Minibinder design against a bacterial glutaredoxin domain-containing protein

Target sequence: MLFFYHVYGSGKDPYCIECVRMLEPSGYEYALTFLDKSPELSKLVAKKYEVDKFPVVVECDINGKEQTIGGYEELKAALEYDDECKQCNKNKQ

Starting binder sequence: DPLSRRDAYLLLSRAFGDRAEVEPDGNFIVFRLRGDDVDEVIEELPEFMEEHGIDVAIILYRRRSSQ

A model of the two together, with the target as the first chain:
Amino acid sequence: MLFFYHVYGSGKDPYCIECVRMLEPSGYEYALTFLDKSPELSKLVAKKYEVDKFPVVVECDINGKEQTIGGYEELKAALEYDDECKQCNKNKQ
Amino acid sequence: DPLSRRDAYLLLSRAFGDRAEVEPDGNFIVFRLRGDDVDEVIEELPEFMEEHGIDVAIILYRRRSSQ
Repeated sequence: MLFFYHVYGSGKDPYCIECVRMLEPSGYEYALTFLDKSPELSKLVAKKYEVDKFPVVVECDINGKEQTIGGYEELKAALEYDDECKQCNKNKQ
Repeated sequence: DPLSRRDAYLLLSRAFGDRAEVEPDGNFIVFRLRGDDVDEVIEELPEFMEEHGIDVAIILYRRRSSQ
């Protein structure tokens, strides 16, 4: 499945940094938008994805469909699950 | 007054251009990261933006790198 992750947050937030640290070795395409100097954009993002804290992680597919994953813990769980699926598919070959 | 998008782009390109491709994209400035400097850029960029009065939204982008 072709998709990418979009992380919204602050570079001063350790959880935002940790999201990127998990994504970098995963090989997935990702984007991180820094909202540190954009309080109005922060409010719009929080409202759009119906969240009350950052980081916010969104999975975006090639058709433009978005699915809000949640925050750091949800991304960690999603990446751990996907890694298990890759191993499972590999074993079926 | 915060810097213009063009002036912010030039400053960011000068400071980070050896570690990322820096390009303007609409209302954003996009950093295309290569991987081995990601942690450093992420930690330095917010301080650099504050120091120089940069308030343009930044997108850090990392292409899929599977091989």

The site ran along the target strand from Tyr30 to Phe34, which paired with the binder's third strand through backbone hydrogen bonds. The binder's second helix covered target Val20 and Phe34 and formed salt bridges with target Lys12 and Arg21. All structures and binding outcomes here were model outputs, not measurements.

Candidate 1. Phe28Tyr + Asp39Glu mutated the starting binder, whose strand residue Phe28 rested on target Leu41 and whose helical Asp39 paired with target Arg21. The predicted consequence was improved binding, making this the current lead. Tyr28 had no stable contact in this model, while Glu39 kept the salt bridge and also packed against Arg21. Its extra reach may have helped.

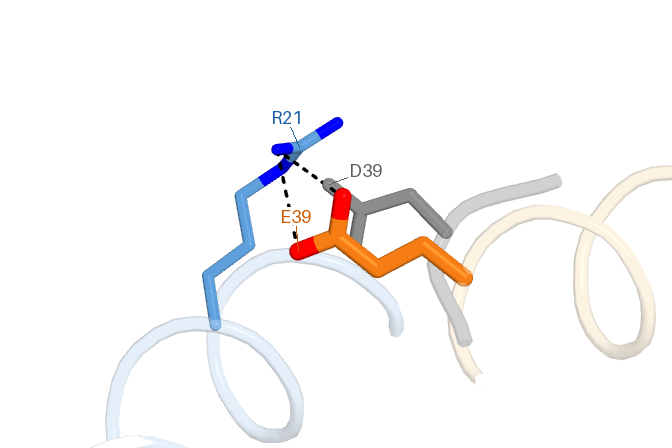
Asp39Glu beside target Arg21, with the old side chain gray, the new one orange and target residues blue. Throughout, dashed lines are the polar contacts of just the one model drawn; the discussion ignores those that don't recur across predictions.

Candidate 2. Arg62Ala + Arg64Gln replaced two arginines at and just beyond the end of the third strand. Both formed salt bridges with target Glu24, and Arg64 also hydrogen-bonded to the nearby target backbone. The computed call for binding was sharply down, and the pair was dropped. The model could not place the binder reliably, suggesting that one or both arginines anchored this end.

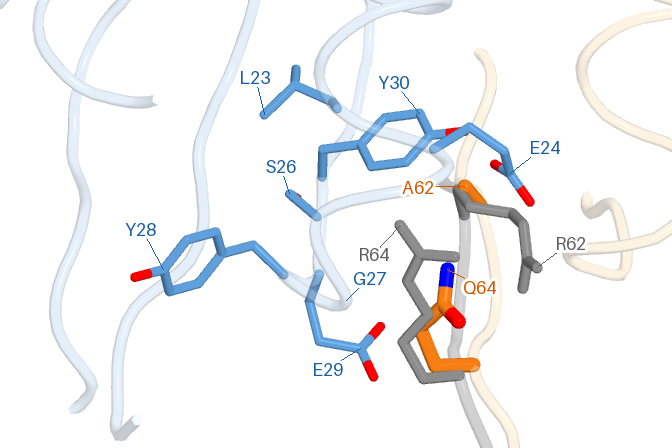
Arg62Ala + Arg64Gln near target Glu24, Tyr28, Glu29 and Tyr30.

Candidate 3. Ala57Pro + Ile59Thr changed a loop alanine that grazed target Ser38 and a strand isoleucine that brushed target Ala31 to Thr33. Following these mutations, predicted binding was enhanced, and both were carried forward. Pro57 packed against target Leu41, and Thr59 hydrogen-bonded to target Thr33. Proline may have stiffened the approach to the strand, while threonine offered a hydroxyl to a polar neighbor.

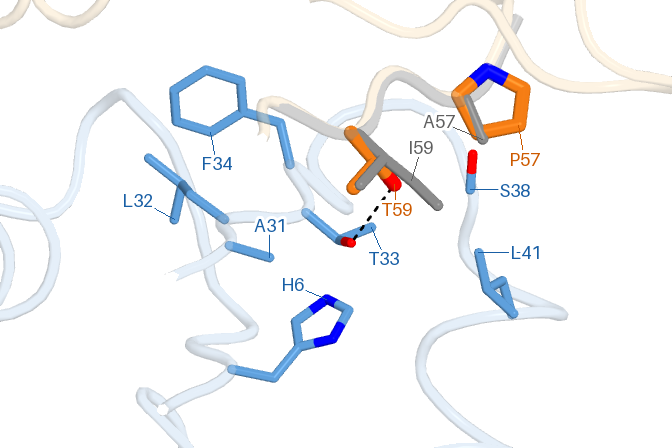
Ala57Pro + Ile59Thr with target Thr33, Ser38 and Leu41.

Candidate 4. Leu45Ile + Met49Lys altered the second helix, where Leu45 lay on target Phe34 and Met49 had no lasting contact. Modelled association was favored over the current lead, which this candidate replaced. Ile45 stayed on Phe34, and Lys49 hydrogen-bonded to target Ser38 and the backbone of target Asp36. An amine reaching this polar loop plausibly outweighed the loss of binder Glu43's salt bridge to target Arg21.

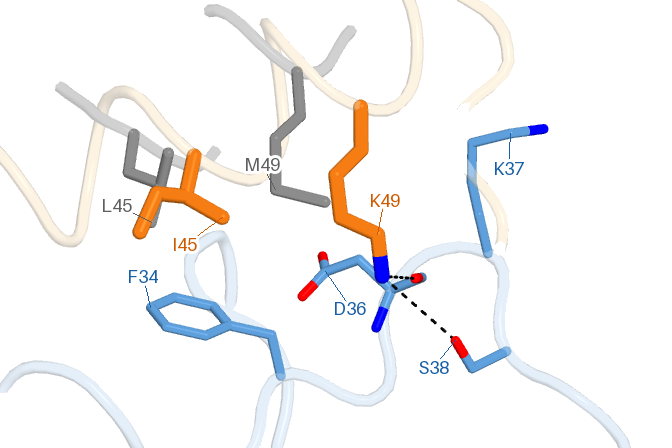
Leu45Ile + Met49Lys with target Phe34, Asp36, Lys37 and Ser38.

Candidate 5. Glu47Ser + Gly53Ala replaced a helical glutamate paired with target Lys12 and a loop glycine that skimmed target Lys37. Predicted binding held about level, and the current lead was kept. Ser47 made no consistent contact, and Ala53 remained peripheral. The salt bridge seemed dispensable, as solvent-exposed ion pairs often are.

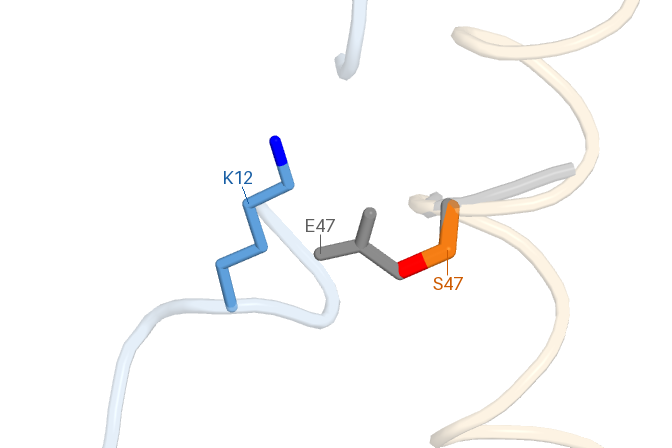
Glu47Ser beside target Lys12.

Candidate 6. Asn27Ala + Pro46Val changed a loop residue without stable target contacts and a helical proline lying against target Gly11, Lys12, Phe34 and Asp36. The computed call for binding was up, and this became the current lead. Ala27 made no stable contact either, and Val46 touched the same residues as proline. The contacts explained little, though valine restored a backbone NH that may have steadied the helix.

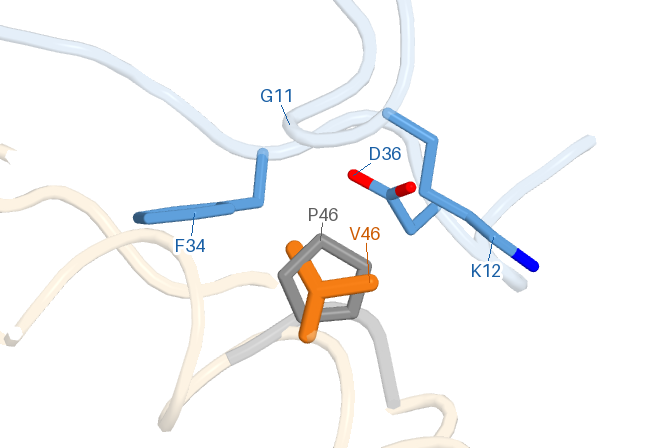
Pro46Val against target Gly11, Lys12, Phe34 and Asp36.

Candidate 7. Asp55Val + Arg62Gln replaced a loop aspartate whose backbone bonded to target Ser38 and the strand arginine paired with target Glu24. Afterward, predicted binding was reduced, so neither was kept. Val55 retained the backbone bond, and Gln62 still paired with target Tyr30 but offered Glu24 only a neutral hydrogen bond. Lost charge attraction was a likely cause, consistent with candidate 2.

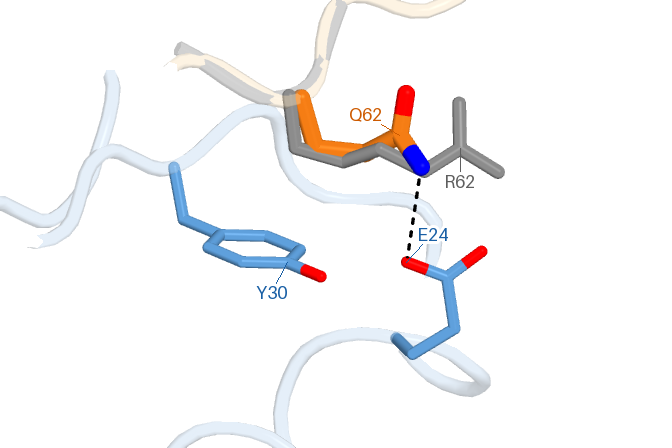
Arg62Gln with target Glu24 and Tyr30.

Candidate 8. Val38Ile + Lys49Asn mutated a helical valine seated on target Val20 and Glu24, and the lysine that reached target Asp36 and Lys37. Modelled association was disfavored relative to the current lead, which stayed. Ile38 only grazed the surface, and Asn49 lost stable contact. Isoleucine may have been too bulky for valine's seat, and asparagine too short to reach the loop.

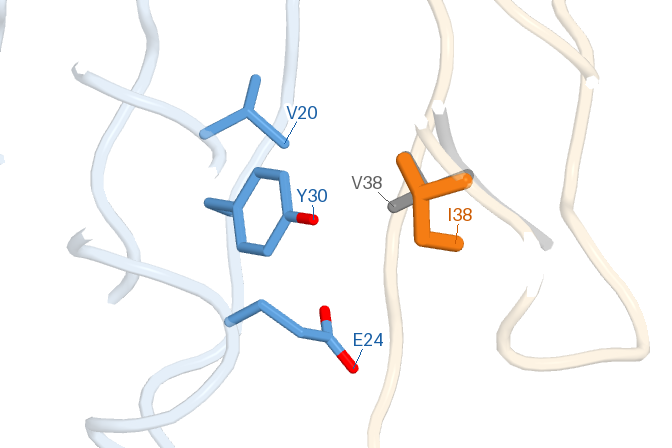
Val38Ile near target Val20, Glu24 and Tyr30.

Candidate 9. Ile42Leu + Val56Ile changed the helical isoleucine nestled among target Gly11, Val20, Leu32 and Phe34, and a loop valine just touching target Ser38. Binding was predicted to worsen greatly, and both were discarded. Leu42 lost Val20, while Ile56 stayed marginal. The hydrophobic patch may have needed isoleucine's particular branching, although the larger residue 56 could also have disturbed the binder's fold.

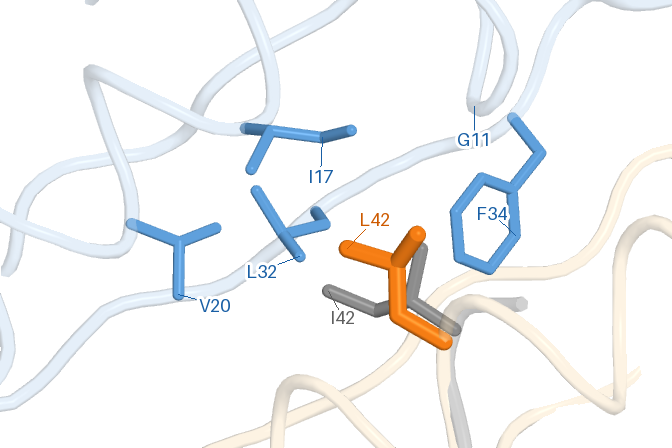
Ile42Leu among target Gly11, Ile17, Val20, Leu32 and Phe34.

Candidate 10. Glu50Ser + Ile54Glu replaced a helical glutamate lying against target Lys37 and a loop isoleucine that brushed it. The computed call for binding was down, leaving the current lead in place. Both new residues made only glancing contact. Serine probably lacked the length and charge that suited the lysine, and Glu54 formed no salt bridge to compensate.

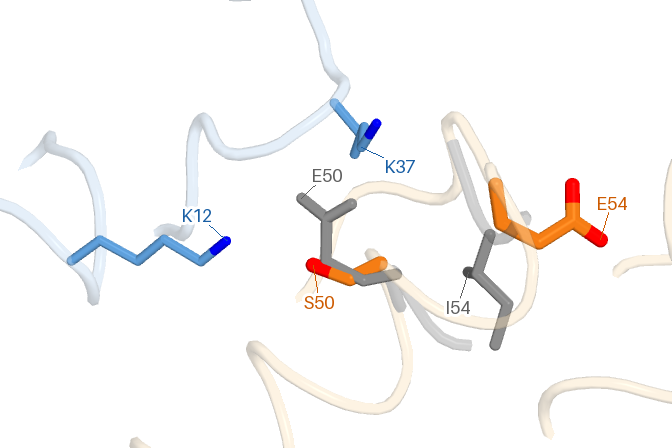
Glu50Ser + Ile54Glu near target Lys12 and Lys37.

Candidate 11. Ile58Phe + Leu60Met changed strand residues whose backbones paired with target Phe34 and Leu32, respectively, with Ile58 also packing on Phe34. With these mutations, predicted binding was much reduced, and they were set aside. The pairing survived and Met60 packed on both target residues, but binder Val38, Glu39 and Ile42 lost contacts with target Val20, Arg21 and Leu32. Bulkier or longer strand residues may have displaced the helix.

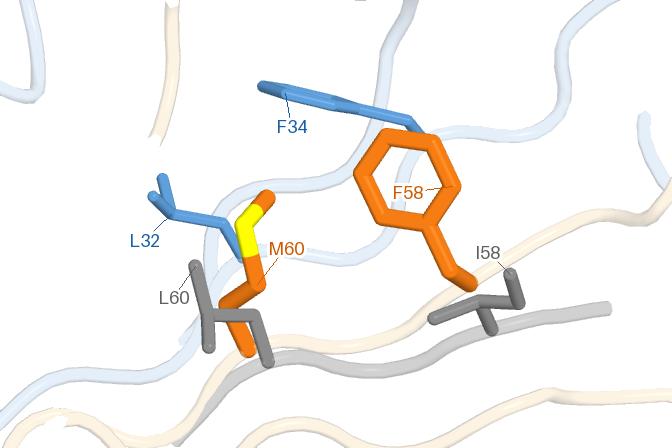
Ile58Phe + Leu60Met against target Leu32 and Phe34.

Candidate 12. Pro57Lys + Tyr61His replaced the proline on target Leu41 and a strand tyrosine covering target Phe4 and Ala31. Modelled association fell below that of the current lead, which was retained. Lys57 still touched Leu41, but His61 kept only Ala31. The smaller, more polar ring and the loss of proline's rigidity were both plausible costs.

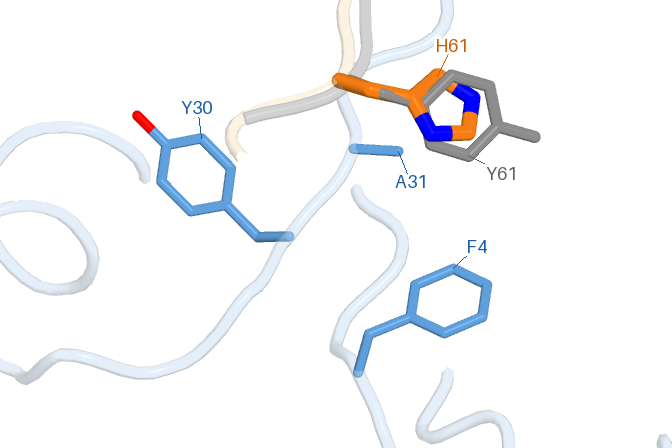
Tyr61His near target Phe4, Tyr30 and Ala31.

Candidate 13. Val46Pro + Lys49Met restored two starting residues, removing the valine on target Gly11, Lys12, Phe34 and Asp36 and the lysine bonded to the Asp36 backbone. Predicted binding worsened markedly, and the reversions were dropped. Pro46 touched only Gly11 and Phe34, and Met49, lacking a hydrogen-bond donor, disengaged. This supported the readings of candidates 4 and 6 without separating the two positions.

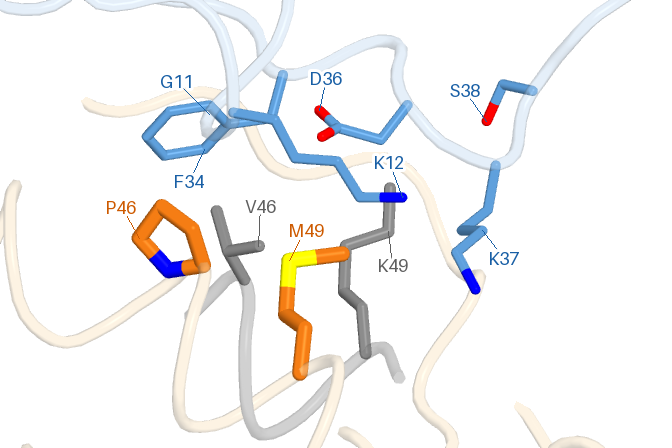
Val46Pro + Lys49Met with target Gly11, Lys12, Phe34, Asp36 and Lys37.

Candidate 14. Val38Leu + Pro57His replaced the valine on target Val20 and Glu24 and the proline on target Leu41. The computed call for binding was steeply down, so the current lead stood. Leu38 traded Glu24 for target Tyr30, and His57 kept Leu41, but binder Tyr28 lost Leu41 and binder Val46 lost target Phe34. As in candidates 8 and 12, larger residues at these positions seemed to fit less well.

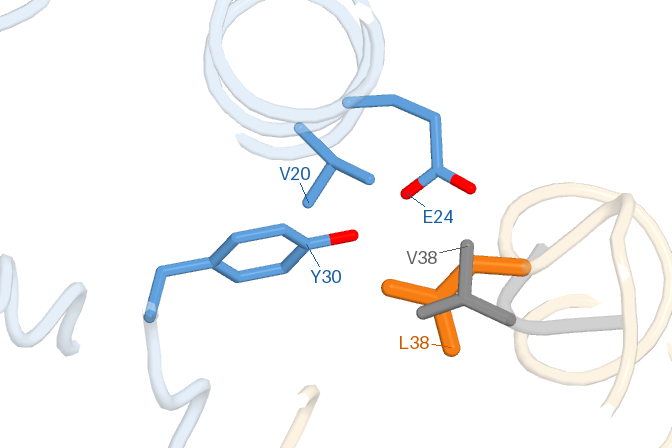
Val38Leu against target Val20, Glu24 and Tyr30.

Candidate 15. Tyr28Met + Val46Asp changed the tyrosine, which in the current lead rested on target Leu41, and the helical valine next to target Phe34 and Asp36. Following the change, predicted binding was reduced, and neither mutation was adopted. Met28 only skimmed Leu41. Asp46 hydrogen-bonded to the backbone of target Gly11 and Lys12 but sat near target Asp36, where charge repulsion may have outweighed those bonds.

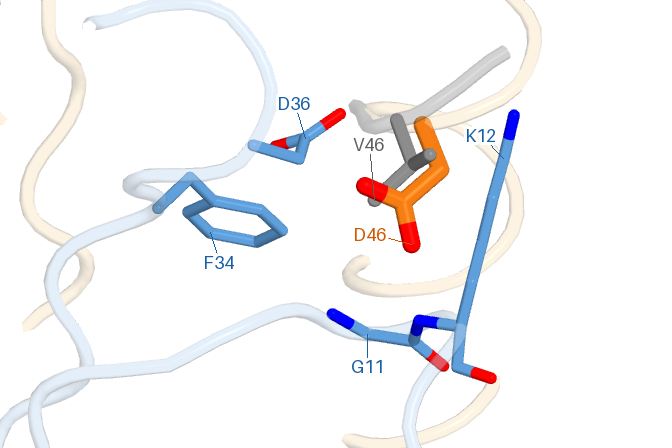
Val46Asp with target Gly11, Lys12, Phe34 and Asp36.

Candidate 16. Ile54Glu + Arg64Ile replaced the isoleucine grazing target Lys37 and the arginine that paired with target Glu24 and bonded to the backbone of target Leu23, Glu24 and Tyr28. Modelled association was disfavored relative to the current lead, and both were dropped. Glu54 stayed marginal, and Ile64 touched only target Glu29. Losing arginine's polar network was a likely cost, although Ile54Glu, shared with candidate 10, may have contributed.

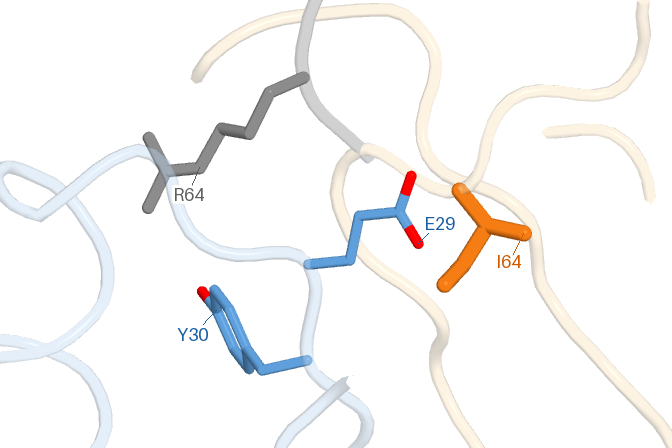
Arg64Ile near target Glu29 and Tyr30, with the old binder laid onto the new pose.

The best design overall was candidate 6, which carried Asn27Ala + Phe28Tyr + Asp39Glu + Leu45Ile + Pro46Val + Met49Lys + Ala57Pro + Ile59Thr. It was predicted to bind far better than the starting binder, with a confidently modelled interface.

Final binder sequence: DPLSRRDAYLLLSRAFGDRAEVEPDGAYIVFRLRGDDVEEVIEEIVEFKEEHGIDVPITLYRRRSSQ

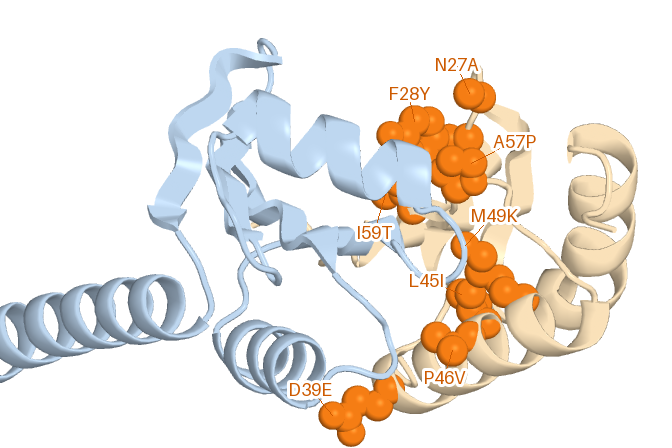
The final complex, with the target pale blue, the binder pale orange and side chains differing from the start as orange spheres.

Because mutations came in pairs, the preferences at single positions remained inferences. The predictions favored a binder strand pairing through Ile58, Leu60 and Arg62 with target Phe34, Leu32 and Tyr30, with Thr59 bonding to target Thr33 and Tyr61 covering target Phe4. On the helix, they favored branched hydrophobic residues, Val38, Ile42, Ile45 and Val46, over the target's Val20, Leu32 and Phe34 patch. Binder Pro57 and Tyr28 suited target Leu41.

Around that core, the predictions favored long charged side chains: binder Arg62 and Arg64 at target Glu24, binder Glu39 at target Arg21, and binder Lys49 and Glu50 at the target's Asp36 to Ser38 loop. They argued against enlarging binder residues 38 or 58, reshaping Ile42, placing proline or an acid at 46, replacing Pro57, or removing the charges at 49, 62 and 64.